The target is a DUF3368 domain-containing protein.

Target sequence: MLVIADSSPIIALVNIGYVEVLPELFQHIAIPPTVADELARPARPEKVREFIRKLPSWLSIRKPSIVESIPNIHAGEREAISLARELHADLLLIDDDDGKKAARARNVAVTGTVGVLERAARQKLLNLEEAFDRLKKTDFWIRAAVLDERLKLYRNEHST

Starting minibinder sequence: QNKSSYLEIIEDLEILALILFSYEADGGELTEAQKEKAKKILEKFEKKGILDKKFIDRFMYYLKLDGFDDKEIFKMIKYLDELIEKLKKQ

This is the structural model for those sequences.
């Protein structure tokens, strides 16, 4: 299994204290150098900068051989999609809707931070309502109604 | 079977579970790469007698439809996750 990540899912998971679900779910994750640089930016929270400075054993930095020309997305997303295609990744972790659309158009499967939390909850690694409550308290760009709908679906499956 | 064969089976099951989960969590779409990979894994498992044949046939049916029933997909994910857990304990 090969999983590539953009910066946003990593930042969100670090901020809410659940980044350690990533090795539990996926064993190993690769990120391109531009994503590693984005995590290290001085404007990032200290815990995000410390996370990438320490570079956990389950996270590697890999440079794509070719960066595809993909319009209207950030450089980190462009490199992450290019790396995922080059390596035939099973999944790309990415939150931005335009980035998701660009990845799918290039035959790259995607999920975002919410999907990671839902899978972690199904694996009993966290409480989903608590994780969504923490996410709502961050600057993560999602409507509360979307999280409430996802929680309702999750509860209906686990009540039966 | 040897230990490398067990690890390959577990990884293939995890990929199938991941395909279903990313489909359900992220807009209800399959890529052509996902469909091709799922089909190859399911065909390999059918030849080797791995997985229940009714489960394989159901998965193949939904791949042909280019989509999964909302209620059935959670049951399919649960089945795979429970099987993976059992194999990891062996």
């Amino acid at each position: 299994m090969l999983v590539i990540a953009d910066s946003s899912p990593i930042i969100a998971l670090v901020n809410i204290g659940y980044v350690e679900v990533l090795p539990e779910l996926f064993q190993h994750i690769a990120i391109p150098p531009t994503v590693a640089d984005e995590l290290a930016r001085p404007a990032r929270p200290e815990k995000v900068r410390e996370f990438i400075r320490k570079l956990p054993s389950w996270l590697s930095i890999r440079k794509p051989s070719i960066v595809e020309s993909i319009p209207n997305i950030h450089a980190g997303e462009r490199e992450a999609i290019s790396l995922a295609r080059e390596l035939h990744a099973d999944l790309l972790l990415i939150d931005d809707d335009d980035g998701k659309k660009a990845a799918r158009a290039r035959n790259v499967a995607v999920t975002g931070t919410v999907g990671v939390l839902e899978r972690a909850a199904r694996q009993k690694l966290l409480n989903l309502e608590e994780a969504f409550d923490r996410l709502k308290k961050t600057d993560f760009w999602i409507r509360a109604a979307v999280l409430d709908e996802r929680l309702k679906l999750y509860r209906n499956e686990h009540s039966t | 079977q040897n230990k490398s064969s067990y690890l390959e089976i577990i990884e293939d099951l995890e990929i199938l579970a991941l395909i279903l989960f990313s489909y359900e969590a992220d807009g209800g779409e399959l890529t052509e790469a996902q469909k091709e990979k799922a089909k190859k894994i399911l065909e390999k498992f059918e030849k080797k007698g791995i997985l229940d044949k009714k489960f394989i046939d159901r998965f193949m049916y939904y791949l042909k439809l280019d989509g999964f029933d909302d209620k059935e997909i959670f049951k399919m994910i649960k089945y795979l996750d429970e099987l993976i857990e059992k194999l990891k304990k062996q």

None of these binders has been made or tested, so every structure and binding outcome is a computed prediction.

Q: Binder loop residue Thr31 rests against target Asn107 and Ala109. Is the Thr31→Asp variant predicted to outperform the starting design at binding?

A: No, it underperforms badly, and no reliable bound arrangement emerges. A charged carboxylate probably suits this patch poorly. The starting design remains the parent sequence, on which each step builds until a variant improves on it.

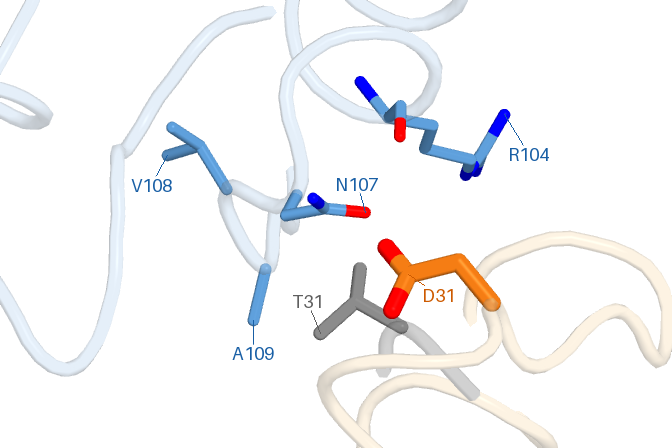
Thr31→Asp beside target Arg104, Asn107, Val108 and Ala109, with the old side chain gray, the new one orange and target residues blue. The close-ups each come from a single predicted structure, whose polar contacts are dashed; the text counts only contacts that most of the models share.

Q: In binder helix 1, Leu7 has no steady partner, Leu18 touches target Met1, Asp90 and Leu91, Phe21 lies on target Gly115 and Arg119, and Glu24 pairs with target Arg150 near the like-charged Glu118. What do Leu7→Glu, Leu18→Met, Phe21→Asp and Glu24→Leu do to predicted affinity?

A: They lower it sharply, leaving the binder's placement uncertain. Losing both an aromatic ring and a salt bridge may contribute, but no single substitution can be blamed.

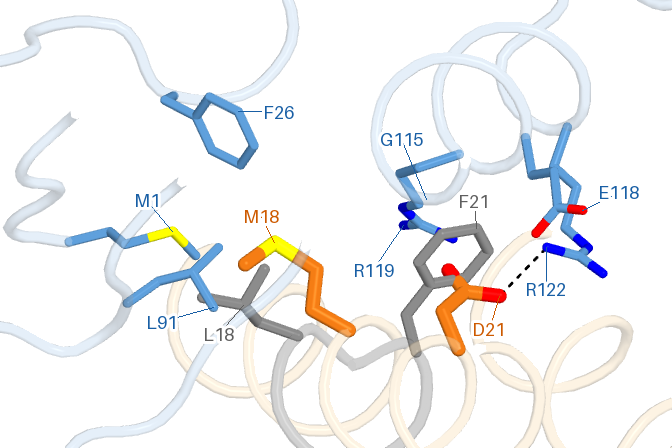
Leu18→Met and Phe21→Asp with target Met1, Leu91, Gly115 and Arg119.

Q: Binder Asp81, in helix 4, forms a salt bridge with target Arg119 and a hydrogen bond with Gln123, while binder Ala25 grazes the target near Gly115. How would Ala25→Met and Asp81→Phe, plus Leu18→Lys and Thr31→Tyr at two packing positions, change modelled engagement?

A: They weaken it greatly, and the complex is poorly defined. Charge at a hydrophobic contact and the loss of Asp81's polar bonds are both plausible causes.

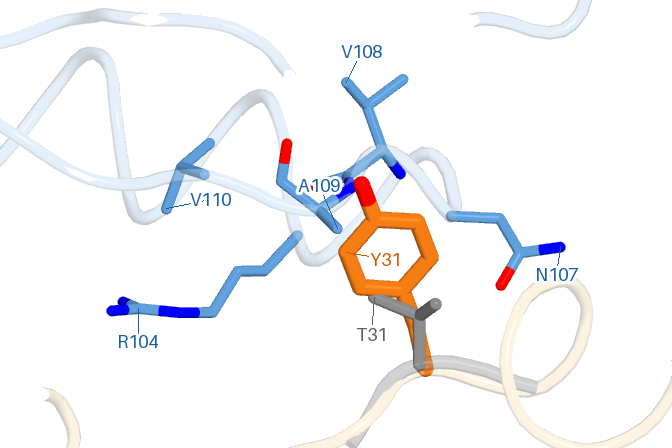
Thr31→Tyr, overlaid on the parent pose, near target Asn107, Val108 and Ala109.

Q: Binder Glu11, in helix 1, hydrogen-bonds to the backbone of target Met1. How does Glu11→Phe rate for predicted binding?

A: Very harmful, most likely. No dependable binding mode is found, perhaps because a phenyl ring cannot replace that hydrogen bond.

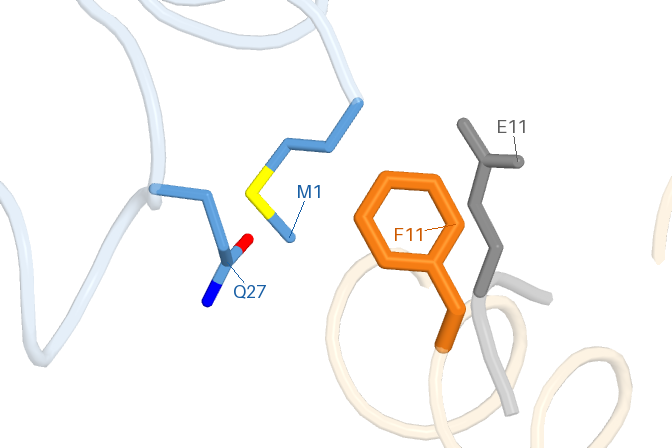
Glu11→Phe, overlaid on the parent pose, near target Met1 and Gln27.

Q: Binder Glu32 opens helix 2, its backbone bonded to target Asn107. Consider Glu32→Asn with neighboring Thr31→Leu, plus Glu24→Asp and Ala25→Lys near target Arg150. Do they raise, lower or preserve computed binding?

A: They lower it considerably. Asp24 pairs with target Arg122 but approaches Glu157, while Lys25 pairs with target Glu157 but approaches Arg122 and Arg150. Leu31 adds target Val108 to its contacts, Asn32 only brushes target Asn107, and Asp81 loses its hydrogen bond. Repulsion and lost bonds may outweigh the gains.

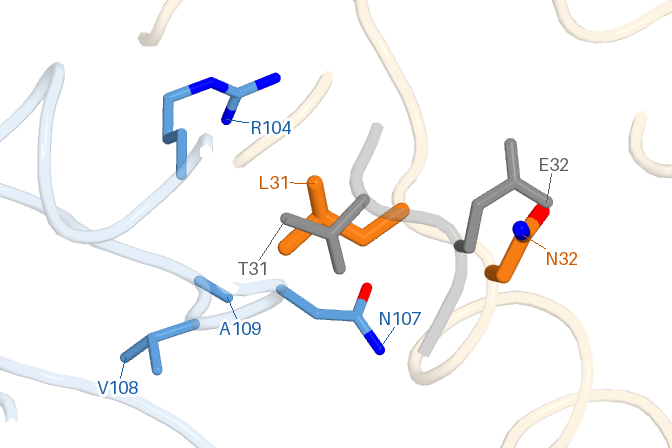
Thr31→Leu and Glu32→Asn with target Arg104, Asn107, Val108 and Ala109.

Q: Binder Asp81 links target Arg119 and Gln123. Would Asp81→Glu be expected to bind any differently from the parent sequence?

A: Yes, much more weakly. The salt bridge survives, but the hydrogen bond to target Gln123 disappears. Since the charge is unchanged, the extra methylene probably puts the carboxylate out of position to serve both partners.

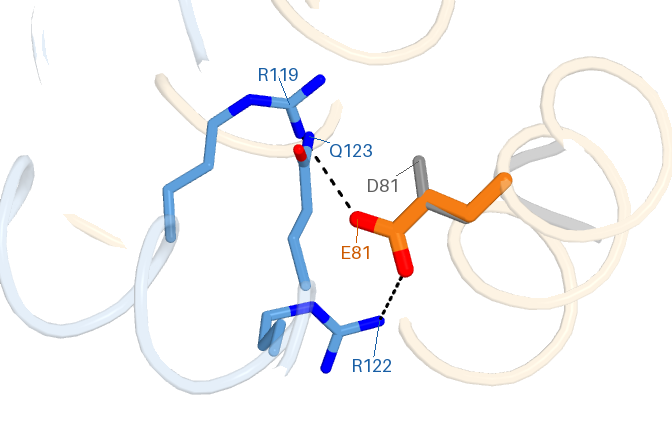
Asp81→Glu with target Arg119, Arg122 and Gln123.

Q: Binder Asp26, in helix 1, pairs with target Lys100, touches Thr111 and makes a backbone hydrogen bond to Arg104. Does Asp26→Ser outperform the parent sequence in predicted binding?

A: No, it falls far short. Ser26 keeps only a glancing contact with target Arg104, and seems to lack the charge and reach this basic patch calls for.

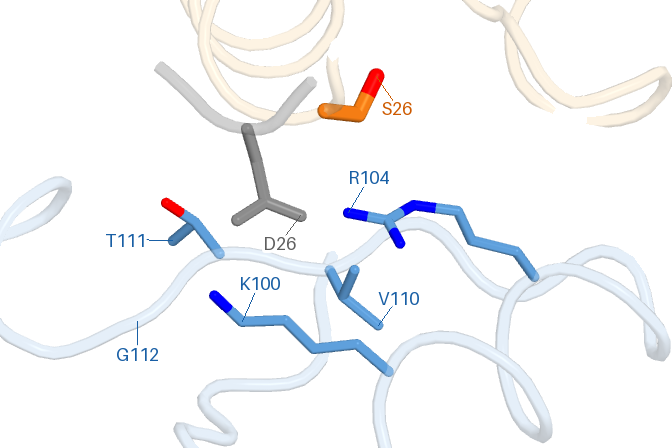
Asp26→Ser with target Lys100, Arg104 and Thr111.

Q: Binder Lys37, in helix 2, forms a salt bridge with target Asp90. What does Lys37→His do to computed affinity?

A: It leaves it about unchanged, and is not kept. His37 hardly reaches target Asp90, while binder Phe74 picks up target Leu153. The bridge may contribute little, or the new packing may offset its loss.

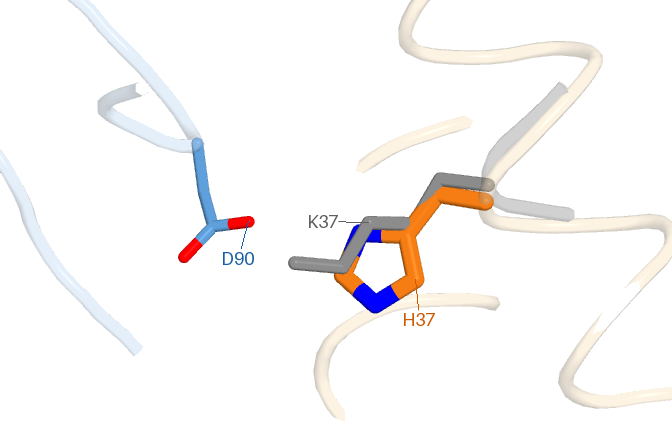
Lys37→His with target Asp90.

Q: Binder Phe21 lies against Gly115 and Arg119 on a target helix. How would Phe21→His change predicted engagement?

A: It weakens it. His21 retains both contacts and hydrogen-bonds to target Glu118, and a few contacts form elsewhere, but binder Asp81 loses target Gln123. That loss, or a preference for a nonpolar ring over the glycine, may explain the decline.

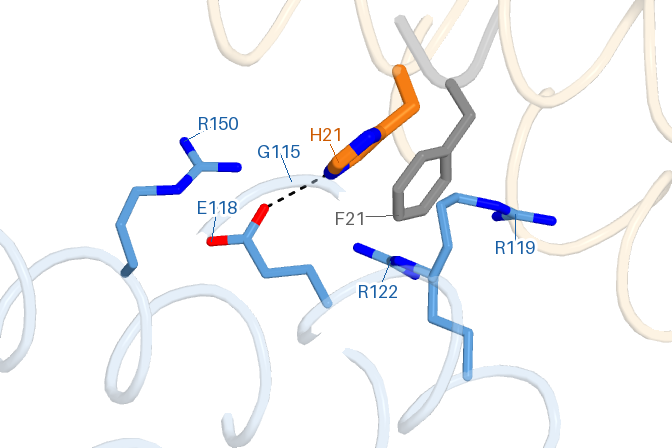
Phe21→His with target Gly115, Glu118 and Arg119.

Q: Binder Phe21 and Asp81 both meet target Arg119, while Thr31 and Glu32 both meet target Asn107. How do Phe21→Met, Thr31→Ser, Glu32→Asp and Asp81→Glu rate for modelled binding?

A: Strongly harmful, most likely, with no trustworthy placement of the binder. Asp81→Glu is costly alone and could account for this, so the other effects remain unknown.

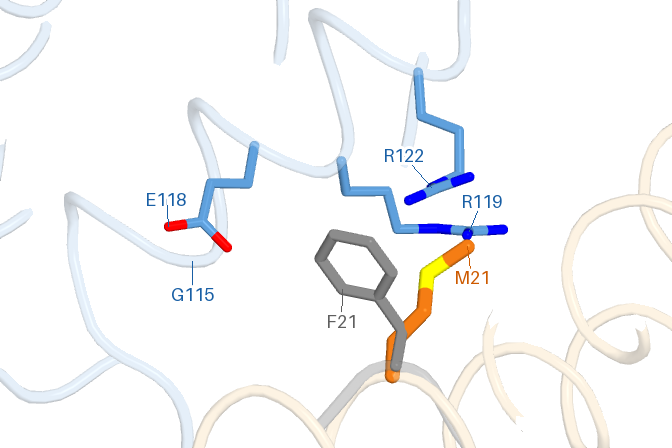
Phe21→Met, overlaid on the parent pose, near target Gly115 and Arg119.

Q: Binder Glu14 skims target Met1 and Gln27, and Ile77 skims target Arg119 and Arg122. Consider Glu14→Ser and Ile77→Tyr, with Leu18→His and Phe21→Leu on helix 1's packing face. Do they raise, lower or preserve predicted binding?

A: They lower it steeply, and no clear interface emerges. Disturbing two hydrophobic contacts at once is a possible cause.

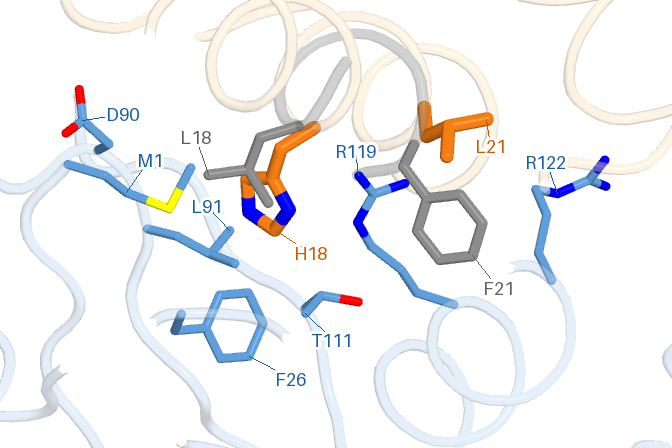
Leu18→His and Phe21→Leu, overlaid on the parent pose, near target Met1, Leu91 and Arg119.

Q: Binder Ala33 bonds through its backbone to target Asn107, and Phe74, in helix 4, leans on target Arg122 and Glu157. Would Ala33→Leu and Phe74→Lys, with Phe21→Lys and Ile77→Trp near target Arg119, be expected to bind any differently?

A: Yes, far more weakly. The bound geometry is unresolved, but replacing two rings with lysines beside target arginines plausibly trades packing for repulsion.

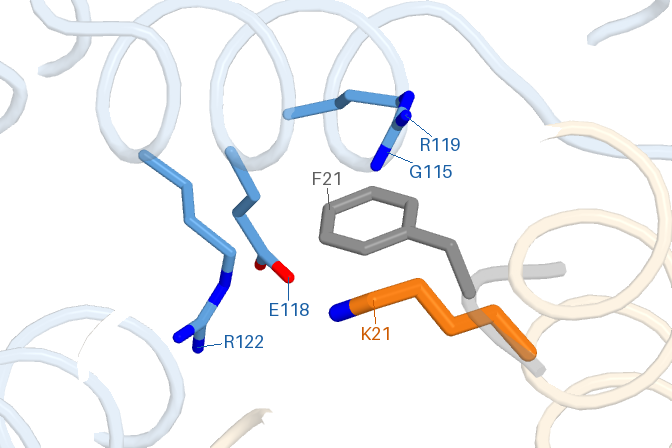
Phe21→Lys, overlaid on the parent pose, near target Gly115, Arg119 and Arg122.

Q: Binder Glu14, Asp26, Lys37 and Phe74 sit by target Met1, Lys100, Asp90 and Arg122, respectively. Is a variant with Glu14→Thr, Asp26→Glu, Lys37→Gln and Phe74→Tyr predicted to outperform the parent sequence at binding?

A: No, it underperforms by a wide margin. Without a credible complex, the contacts cannot explain why.

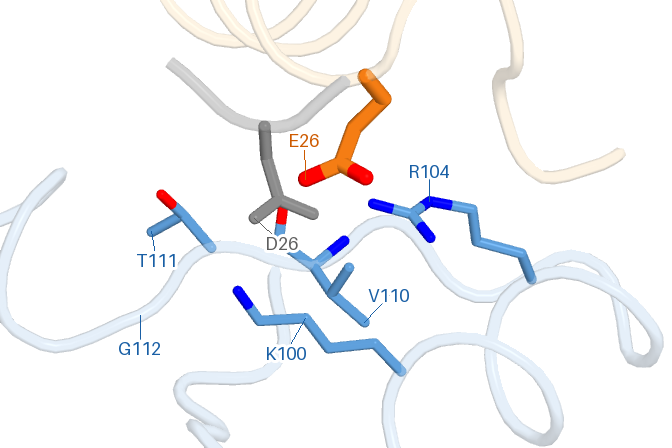
Asp26→Glu, overlaid on the parent pose, near target Lys100, Arg104 and Thr111.

Q: Binder Thr31 contacts Asn107 and Ala109 in a target loop. What does Thr31→Ile do to predicted affinity?

A: It raises it. Ile31 keeps both contacts and adds target Arg104 and Val108. Isoleucine branches like threonine but is larger and nonpolar, so it probably covers this surface better, which also fits the poor result with aspartate. This variant becomes the parent sequence.

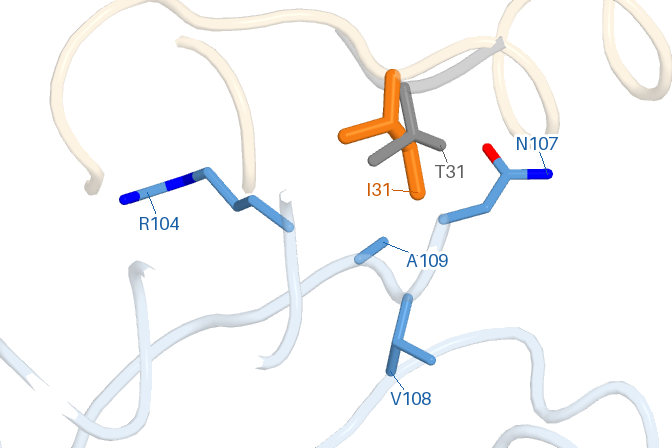
Thr31→Ile with target Arg104, Asn107, Val108 and Ala109.

Q: Binder Asp26 now pairs with target Lys100 and Arg104. Glu11 still bonds to target Met1, and the Glu32 and Ala33 backbones to target Asn107. How would Glu11→Asp, Asp26→Glu, Glu32→Lys and Ala33→Gln change modelled engagement?

A: They strengthen it, and all four join Ile31 in the parent sequence. Asp11 keeps the hydrogen bond and also packs against target Met1. Glu26 gives up a backbone bond to target Arg104 but retains both salt bridges, touches target Val110, and hydrogen-bonds to Thr111 and the Gly112 backbone. Binder positions 32 and 33 keep their backbone bonds, and Gln33 adds a bond to the backbone of target Ala89. Binder Lys37 reaches the backbones of target His88 and Ala89, and Ile15 meets target Asp90.

The richer hydrogen bonding probably helps, though no substitution is isolated. Asp26→Glu also appears in a much poorer variant, so a group's outcome is no verdict on each member.

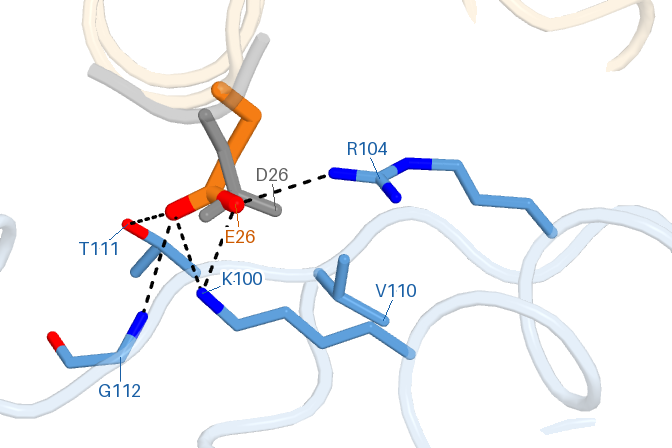
Asp26→Glu with target Lys100, Arg104, Val110, Thr111 and Gly112.

Q: Binder Glu14, in helix 1, only grazes target Met1 and Gln27. How does Glu14→Ser rate for computed binding?

A: Neutral, most likely, and it is not carried forward. Ser14 still brushes target Met1, suggesting a peripheral position where neither side chain contributes much.

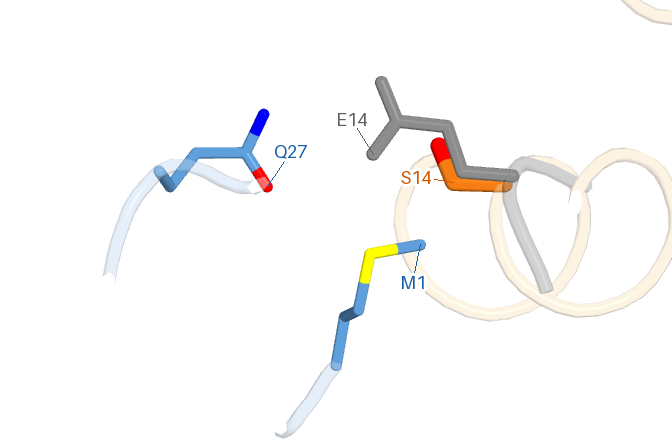
Glu14→Ser with target Met1 and Gln27.

Q: Binder Phe21 still covers target Gly115 and Arg119. Consider Phe21→Asp alone. Does it raise, lower or preserve predicted binding?

A: It lowers it. Asp21 gains salt bridges with target Arg119 and Arg122 but leaves Gly115, and binder Leu18, Glu26 and Phe74 each lose an interaction. As with histidine, new polar bonds apparently cannot make up for the phenyl ring's fit.

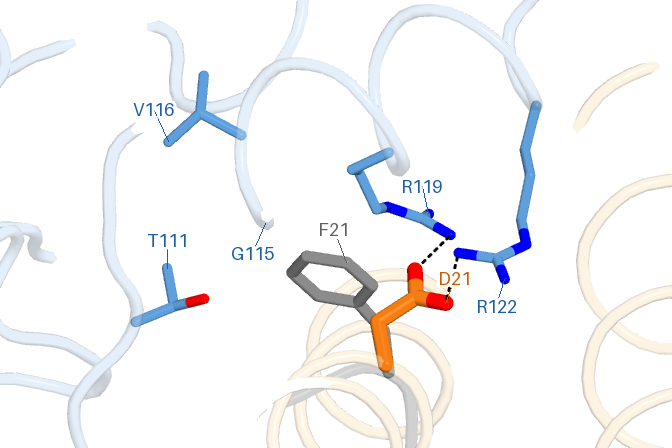
Phe21→Asp with target Gly115, Arg119 and Arg122.

Q: Binder Glu26 and loop residue Glu29 both pair with target Arg104, while Ala17 and Ile77 lightly touch target Arg119. Would Ala17→Met, Glu26→Asp, Glu29→Phe and Ile77→Val be expected to bind any differently from the parent sequence?

A: Yes, much more weakly, with no convincing bound structure. Shortening one acid and removing another may disrupt the network around target Arg104, although this step cannot separate the effects.

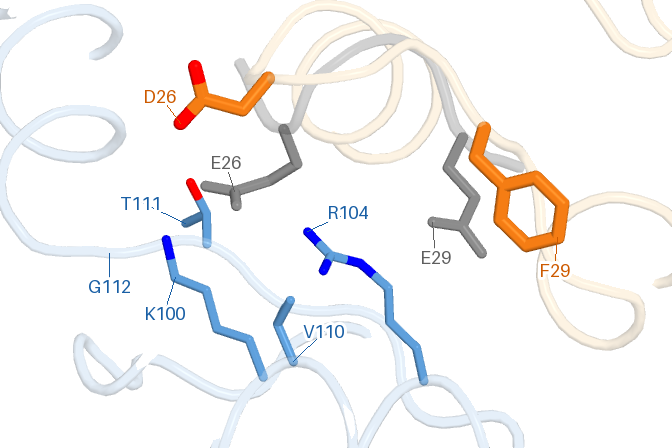
Glu26→Asp and Glu29→Phe, overlaid on the parent pose, near target Lys100, Arg104 and Thr111.

The best design carries Glu11→Asp, Asp26→Glu, Thr31→Ile, Glu32→Lys and Ala33→Gln. It is predicted to bind far better than the start, through a confidently modelled interface.

Final sequence: QNKSSYLEIIDDLEILALILFSYEAEGGELIKQQKEKAKKILEKFEKKGILDKKFIDRFMYYLKLDGFDDKEIFKMIKYLDELIEKLKKQ

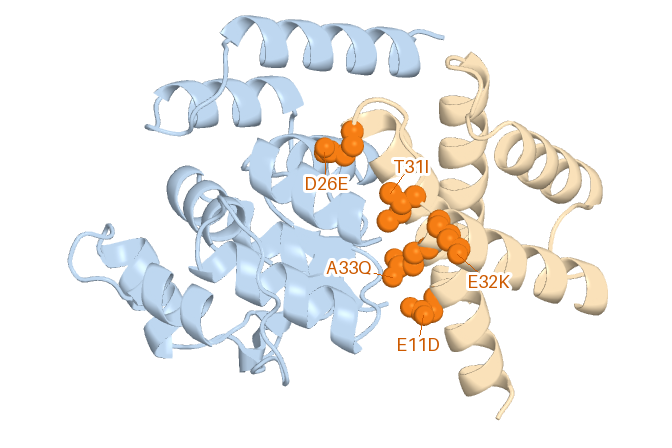
The final complex, with the target pale blue, the binder pale orange and side chains that differ from the start as orange spheres.

The predictions favor a binder that combines nonpolar packing with well-placed acids. Phenylalanine suits position 21, over target Gly115 and Arg119, and isoleucine suits position 31, against the target loop from Asn107 to Ala109. Binder Leu18 and Phe74 add packing, though neither is varied alone.

Acids are favored at position 11 for the backbone of target Met1, at 26 for target Lys100 and Arg104, and at 81 for target Arg119 and Gln123, where aspartate clearly beats glutamate. Binder Asp11, Glu26, Lys32 and Gln33 are supported only as a set, while Glu24 and Glu29 supply further salt bridges. Position 14 tolerates serine, and position 37 histidine.

The predictions argue against polar replacements at 21, aspartate at 31, removing the acid at 11 or 26, and lengthening it at 81. They also caution against giving up good packing merely to gain a salt bridge.